# Fitting an antibody to a DUF3630 family protein

The surface covered by the binder lay across the strands and neighboring loops of a DUF3630 family protein from Oceanospirillaceae. It mixed aromatic side chains with many acidic ones and a few lysines.

Target sequence: MTEHFPDIEIYIMKADPAAVRQWLQDALQQPLQTLKENAGSHHWQVQVKDNSMDIFLNENAEKNFASLWFKQNLTPWATDLDCGRAAHAALSSEVRCSDSGWQEEHDGDEPGWIKLIRGEEKPFDWV

The binder was an antibody Fv, starting from these chains: VH: QVQLQQSGPRLVRPSQTLSLTCAISGDSISRPLVYWSWIRQSPSRGLEWLGRTSSYSGGSNDYAVSVKSRITVNPDTSRNQFTLQLNSVTPEDTALYYCARGTLIRPIQAFGYWGQGTLVTVSS VL: QSALTQPASVSGSPGQSITISCTGTSSDIGDLVLVTWYQQHPDKAPKVLLYYLDRRASGVSSRFSGSKSGNTASLTISGLQAEDQADYHCSSYLNFRIAVFGGGTKLTVL

Predicted complex (target, then binder):
């Protein structure tokens, strides 16, 4: 069985919220409803069939990187890397994601990271 | 295993500065996408988040409005630790103080790792 | 007053189900999809039970479940056991930067 993550998160260098929003609307073929926006924090919601998906963009997650988080994975992407590939293709920005699933309270160690940049996928240590 | 070890005085006089230290083992204070927080607990107020350092993520620290004028949280990367300084304390600052790690990976700041707690009494 | 309100105490008998509420009192809390629940036994630090409203932390019994309706998140403990006697805290997150805790609920198992 191909891995299917229950939620998806990627990191986008210097994300432009308008560009991210437009890309997601195209990829999901559904309009995004803005539930809340403050100081670089965005909470969008989208209906996928009979279910809602919460999408969070935090422009200041890390130096030069926004985080994009799909709280419920109702996306066309099975993994963070699949989503990261789509984002890199659509936005041309560097994208970073974990190389595996993640569980917050049990990962004392940092996950492995993958960087997508100029069409290449490279493992790296995010320090 | 990530462990947070607290140290500091347990008795502080009113108007003085409360200073506590949280030493980190099994992780790095410089780890991206984590926040290092101070949280206190008292019978009358329950758990109260005070503030966090953001040494490597987006710039400035964040502090709770209730203490913002009196609080500083300082990272010390060379010692892999961070400190709380709370100025001009009163008896209402008497509480059990915790340090804790929160993370922005899957961006809920669930505090999965806590220090052992330090009961600080503010009394003359 | 906290932006999250919890009852001060609840009680139940072994085997029953109980629910602890956590109500948002500010528009900044939103629809509570980011609520975290903690269990705290005496003299110990809080321990995560649930993330993002309804996802159990690893090792947490399926007797613990989370839900929401409107501005109220709920923790439900089914098949109540003596070891469940503890304080329970909800928390949420404002603008990815500010943590907020509810006032806490003492659960007594009679």
């Amino acid at each position: 069985m191909t891995e299917h993550f229950p939620d998806i998160e990627i990191y986008i260098m210097k994300a432009d919220p308008a560009a991210v929003r437009q890309w997601l609307q195209d990829a999901l073929q559904q309009p995004l409803q803005t539930l809340k926006e403050n100081a670089g924090s965005h909470h969008w919601q989208v209906q996928v069939k009979d279910n809602s998906m919460d999408i969070f963009l935090n422009e200041n997650a890390e130096k030069n990187f926004a985080s994009l988080w799909f709280k419920q994975n109702l996306t066309p992407w099975a993994t963070d890397l699949d989503c990261g590939r789509a984002a890199h293709a659509a936005l041309s920005s560097e994208v970073r994601c974990s190389d595996s699933g993640w569980q917050e309270e049990h990962d004392g160690d940092e996950p492995g990271w993958i960087k997508l940049i100029r069409g290449e996928e490279k493992p790296f240590d995010w320090v | 295993q990530v462990q947070l070890q607290q140290s500091g005085p347990r008795l502080v006089r009113p108007s003085q500065t409360l200073s506590l230290t949280c030493a980190i083992s099994g992780d790095s204070i410089s780890r991206p996408l984590v926040y290092w927080s101070w949280i206190r607990q008292s019978p009358s107020r329950g758990l109260e988040w005070l503030g966090r350092t953001s040494s490597y993520s987006g710039g400035s620290n964040d502090y709770a409005v209730s203490v913002k004028s009196r609080i500083t949280v300082n990272p010390d990367t060379s010692r892999n630790q961070f400190t709380l300084q709370l100025n001009s304390v009163t008896p209402e600052d008497t509480a059990l103080y915790y340090c804790a790690r929160g993370t922005l990976i899957r961006p809920i700041q669930a505090f999965g790792y806590w220090g052992q707690g330090t009961l600080v009494t503010v009394s003359s | 007053q906290s932006a999250l309100t919890q009852p001060a105490s609840v009680s139940g008998s072994p085997g029953q189900s109980i629910t602890i509420s956590c109500t948002g009192t500010s528009s900044d809390i939103g629809d509570l999809v980011l609520v975290t629940w903690y269990q705290q036994h005496p003299d110990k630090a809080p321990k995560v039970l649930l993330y993002y409203l309804d996802r159990r932390a690893s090792g947490v019994s399926s007797r613990f479940s989370g839900s929401k309706s409107g501005n109220t998140a709920s923790l439900t403990i089914s098949g109540l056991q003596a070891e469940d006697q503890a304080d329970y805290h909800c928390s949420s997150y404002l603008n990815f930067r500010i943590a907020v805790f509810g006032g806490g609920t003492k659960l007594t198992v009679l």

The prefixes H: and L: mark heavy- and light-chain residues, numbered sequentially along each chain; unprefixed residues belong to the target. Binding was never measured, and all structures and outcomes here were computed predictions.

## Round 1. L:Phe96

The first swap put tyrosine in place of L:Phe96, a CDR-L3 residue that rested against Ser41, Phe56 and Asn58. Predicted affinity was essentially unchanged, so the starting sequence remained the working design. Tyrosine kept Phe56, reached Lys36 and hydrogen-bonded to His43, apparently trading one set of contacts for an equivalent one.

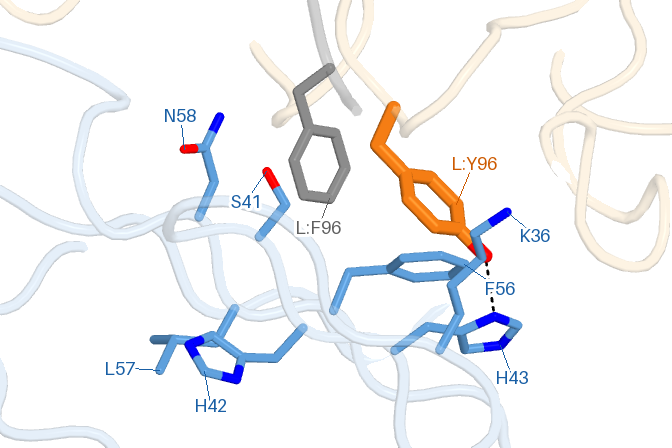
Tyrosine (orange) in place of L:Phe96 (gray), with target residues including Lys36, His43 and Phe56 in blue. The close-ups each come from a single predicted structure, whose polar contacts are dashed; the text goes by what most predictions agree on, which may be fewer bonds.

## Round 2. L:Ser58

Asparagine was tried in place of L:Ser58, which touched His106 from CDR-L2. The calculation had no real preference, and serine stayed. Asparagine lay against Glu104 instead, suggesting that this target loop could accommodate either small polar residue.

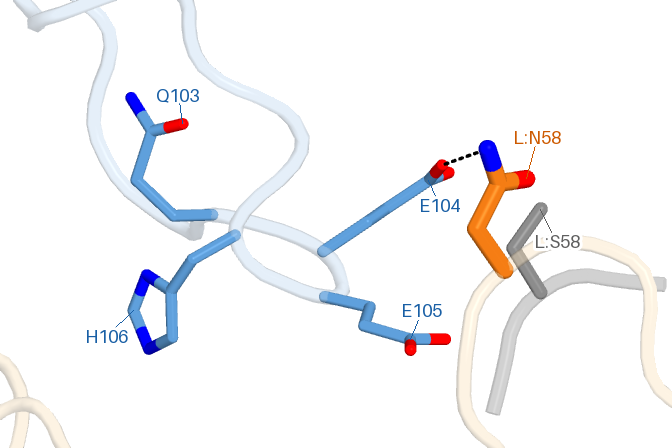
Asparagine in place of L:Ser58, beside Glu104 and His106.

## Round 3. H:Arg31 and H:Arg106

This round combined asparagine in place of H:Arg31 with isoleucine in place of H:Arg106. The former arginine touched Glu110. The latter, in CDR-H3, formed salt bridges with Asp7 and Asp80 and lay against Ile8, Glu9, Trp69 and Trp102.

Predicted affinity fell sharply, and both swaps were discarded. The variant could not be placed reliably on the target. Removing positive charge opposite an acidic surface was a plausible cause, although the effects of the two swaps could not be separated.

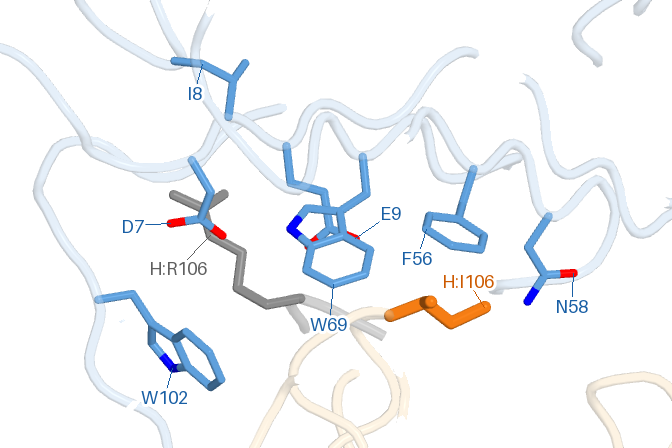
Isoleucine in place of H:Arg106, overlaid on the earlier pose near Asp7, Glu9, Trp69 and Trp102.

## Round 4. H:Arg106

Tryptophan went in place of H:Arg106, the partner of Asp7 and Asp80. The swap was disfavored by the calculation and dropped. The binder shifted, and tryptophan touched only Asn58. A large neutral ring probably could not replace a flexible side chain that delivered positive charge to the aspartates.

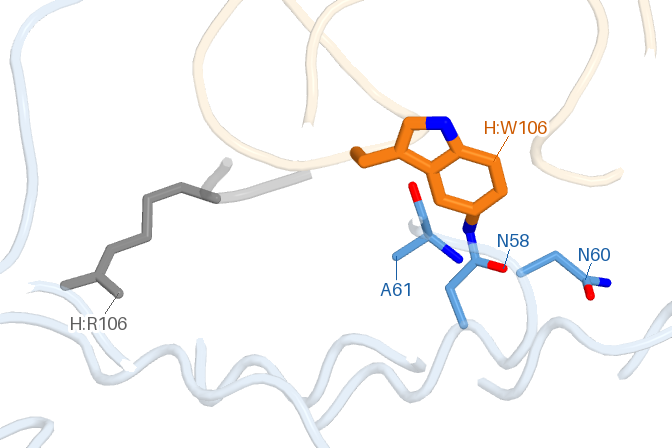
Tryptophan in place of H:Arg106 near Asn58 and Ala61, with the earlier binder overlaid on the new pose.

## Round 5. H:Ile105

Glutamate was put in place of H:Ile105, which contacted Trp113 from CDR-H3. Predicted affinity rose, and the variant became the working design.

The new side chain leaned on Trp102. Elsewhere, H:Arg101 gained a salt bridge to the target's Glu105, H:Tyr113 settled against that same residue, and H:Arg106 paired with Glu9. The benefit may have come from an adjustment of the whole loop. However, the same salt bridges had appeared in round 1 without benefit, so they were an incomplete explanation.

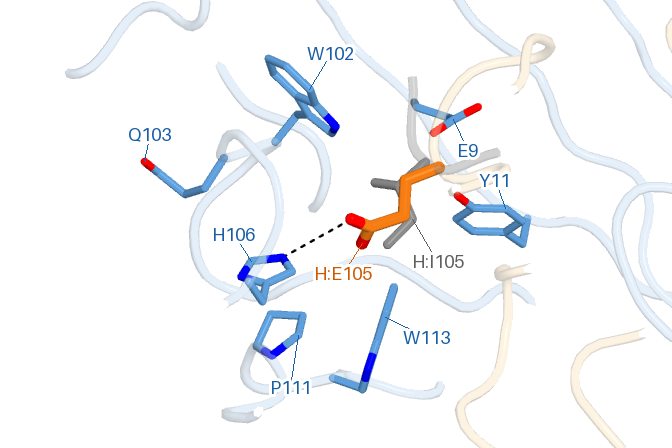
Glutamate in place of H:Ile105, with Trp102 and Trp113.

## Round 6. L:Val33

In CDR-L1, glutamate went in place of L:Val33, which sat against Phe56 and Lys71. This swap was expected to help and was carried forward.

Glutamate preserved the Phe56 contact and engaged Lys71 through both a salt bridge and a backbone hydrogen bond. It also approached the like-charged Asp54, but pairing with the lysine seemed to outweigh that repulsion.

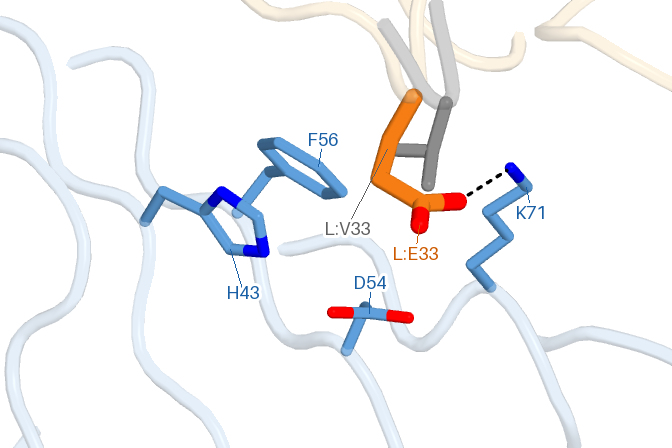
Glutamate in place of L:Val33, among Asp54, Phe56 and Lys71.

## Round 7. L:Tyr51

Phenylalanine was tested in place of L:Tyr51, a framework residue that lay against Trp102 and Glu104 and hydrogen-bonded to the latter. Predicted affinity fell, so tyrosine was retained. The ring still touched both neighbors, but the hydrogen bond was gone. Because the two side chains differ only by a hydroxyl, that bond was the likely source of the difference.

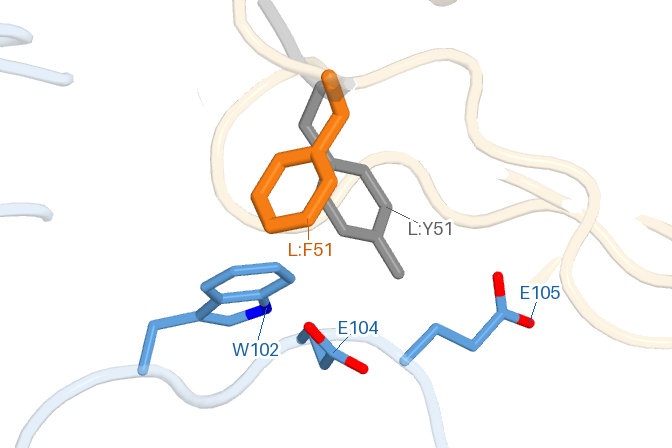
Phenylalanine in place of L:Tyr51, next to Trp102 and Glu104.

## Round 8. H:Arg106

Tyrosine was introduced in place of H:Arg106, which still bridged to Asp7 and Asp80 alongside Trp69 and Trp102. The calculation disfavored the change, and it was set aside.

Tyrosine touched Tyr11, Ala61, Ser67 and Trp69 and hydrogen-bonded to Asn58, but left the aspartates behind. Its new neutral contacts apparently did not repay the lost charge pairing.

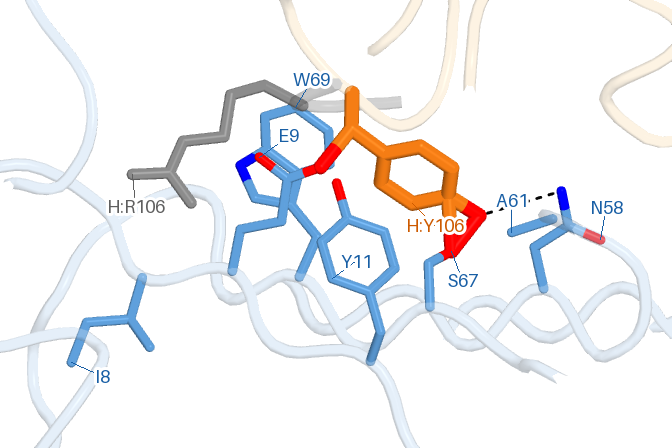
Tyrosine in place of H:Arg106, with Tyr11, Asn58, Ser67 and Trp69.

## Round 9. H:Arg106 and L:Asp54

Isoleucine went in place of both H:Arg106, with its salt bridges to the aspartates, and L:Asp54, which only grazed Lys71. The pair was expected to hurt badly and was not kept. No dependable bound arrangement emerged. Losing the arginine was the likelier cause, given rounds 4 and 8, but the light-chain swap was not tested alone.

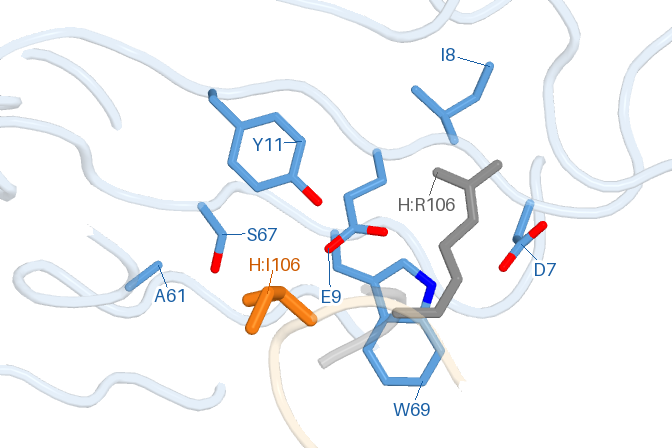
Isoleucine in place of H:Arg106, shown with Asp7, Glu9 and Trp69.

## Round 10. H:Pro32 and H:Pro107

Valine was put in place of H:Pro32, which touched Trp126 from CDR-H1, and in place of H:Pro107, which touched Trp69 from CDR-H3. The calculation favored the combination, and both swaps entered the working design.

H:Val32 contacted Val127 as well as Trp126, H:Val107 stayed on Trp69, and H:Leu33 came to rest against Glu62. Replacing the rigid prolines may have let the loops settle while keeping their nonpolar character. Neither swap could be credited individually.

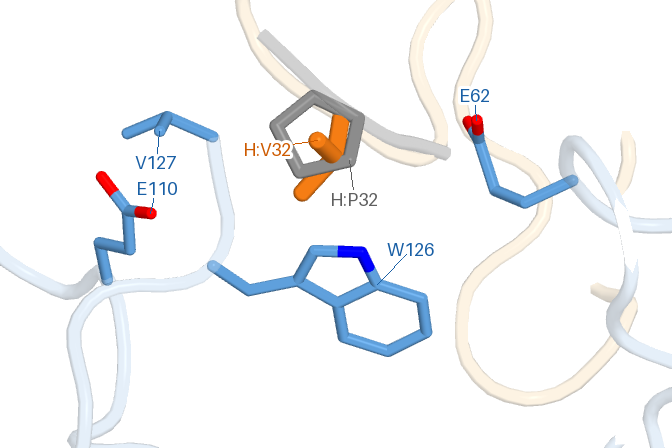
Valine in place of H:Pro32, near Glu62, Trp126 and Val127.

## Round 11. L:Ile29

Valine was tried in place of L:Ile29, whose backbone hydrogen-bonded to Lys36. Predicted affinity held about level, and isoleucine remained. Valine made no persistent target contact, and L:Ser27 also lost its backbone bond to Lys36. The bonds to this lysine therefore seemed to contribute little.

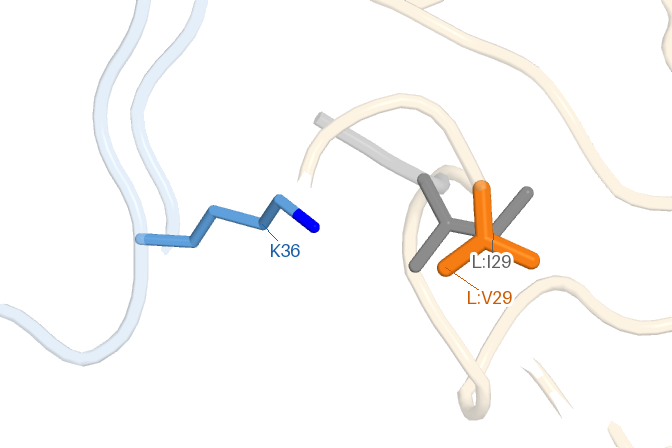
Valine in place of L:Ile29, shown with Lys36.

## Round 12. H:Arg106

Serine went in place of H:Arg106, which paired with Asp7 and Asp80 and lay along Glu9, Trp69 and Trp102. The swap was strongly disfavored by the calculation, and arginine stayed.

Serine touched Ala61 and hydrogen-bonded to Ser67, while neighboring H:Val107 moved from Trp69 to Asn58. Serine lacked both charge and bulk, which may explain why it fared worse than the aromatic replacements had.

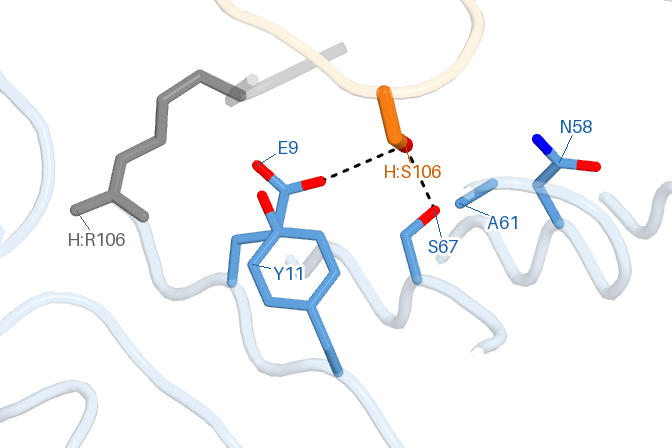
Serine in place of H:Arg106 near Ala61 and Ser67, with the earlier binder overlaid on the new pose.

## Round 13. L:Ser58

Threonine was put in place of L:Ser58, whose backbone now hydrogen-bonded to Glu104. The change was expected neither to help nor to hurt, and was not adopted. Threonine kept that bond and added one from its side chain. Such a bond can gain little when it merely replaces bonds to water, as may have happened here.

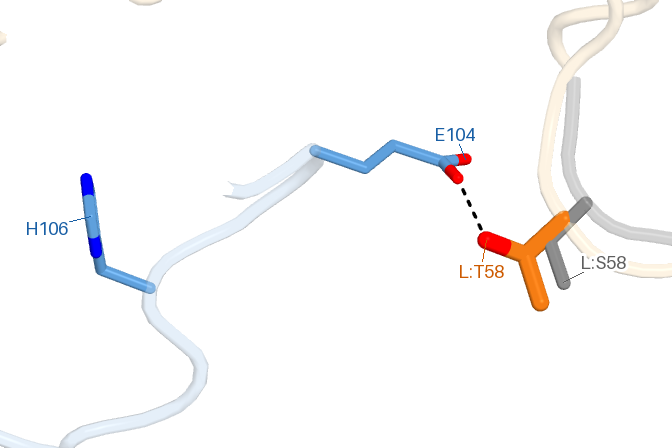
Threonine in place of L:Ser58, beside Glu104 and His106.

## Round 14. H:Val32

Threonine went in place of H:Val32, which rested on Trp126 and Val127. Predicted affinity scarcely moved, leaving the working design as it was. Threonine touched Glu62 and Trp126 and hydrogen-bonded to the backbone of the latter, perhaps offsetting the lost contact with Val127.

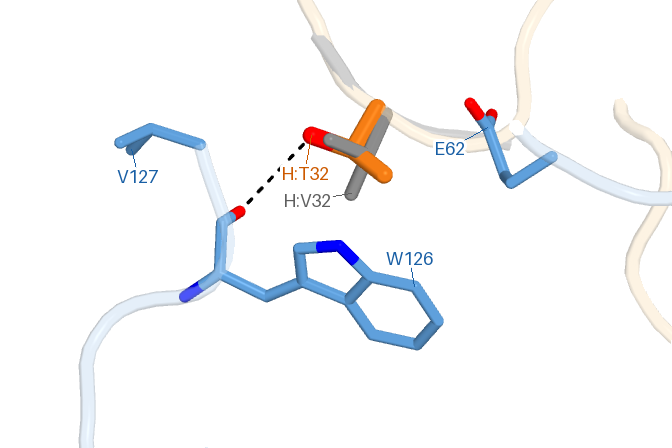
Threonine in place of H:Val32, with Glu62, Trp126 and Val127.

## What the target wanted from a binder

The best design was that of round 10, with predicted affinity far above that of the start. It carried H:Val32, H:Glu105, H:Val107 and L:Glu33.

Final sequences: VH: QVQLQQSGPRLVRPSQTLSLTCAISGDSISRVLVYWSWIRQSPSRGLEWLGRTSSYSGGSNDYAVSVKSRITVNPDTSRNQFTLQLNSVTPEDTALYYCARGTLERVIQAFGYWGQGTLVTVSS VL: QSALTQPASVSGSPGQSITISCTGTSSDIGDLELVTWYQQHPDKAPKVLLYYLDRRASGVSSRFSGSKSGNTASLTISGLQAEDQADYHCSSYLNFRIAVFGGGTKLTVL

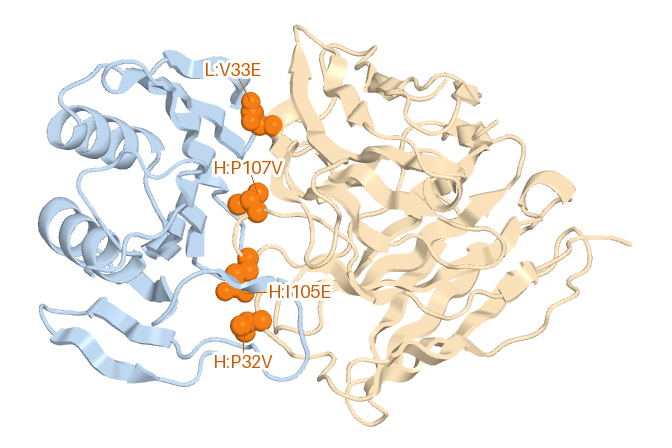
The final complex, with the target pale blue, the binder pale orange and the side chains that differ from the start as orange spheres.

Above all, the predictions favored arginine at H:106, where a long, positive side chain could lie against Trp69 and Trp102 and reach Asp7 and Asp80. They also favored glutamate at L:33 opposite Lys71, tyrosine at L:51 with its hydroxyl on Glu104, and glutamate over isoleucine at H:105. Valines at H:32 and H:107, against Trp126 and Trp69, were preferred as a pair to prolines.

Conservative swaps at L:29, L:58 and L:96 were computed to be neutral, as was threonine for valine at H:32, even where they added a hydrogen bond. The changes to avoid, according to the predictions, were removing the hydroxyl of L:Tyr51 and exchanging H:Arg106 for a neutral residue, whether large or small.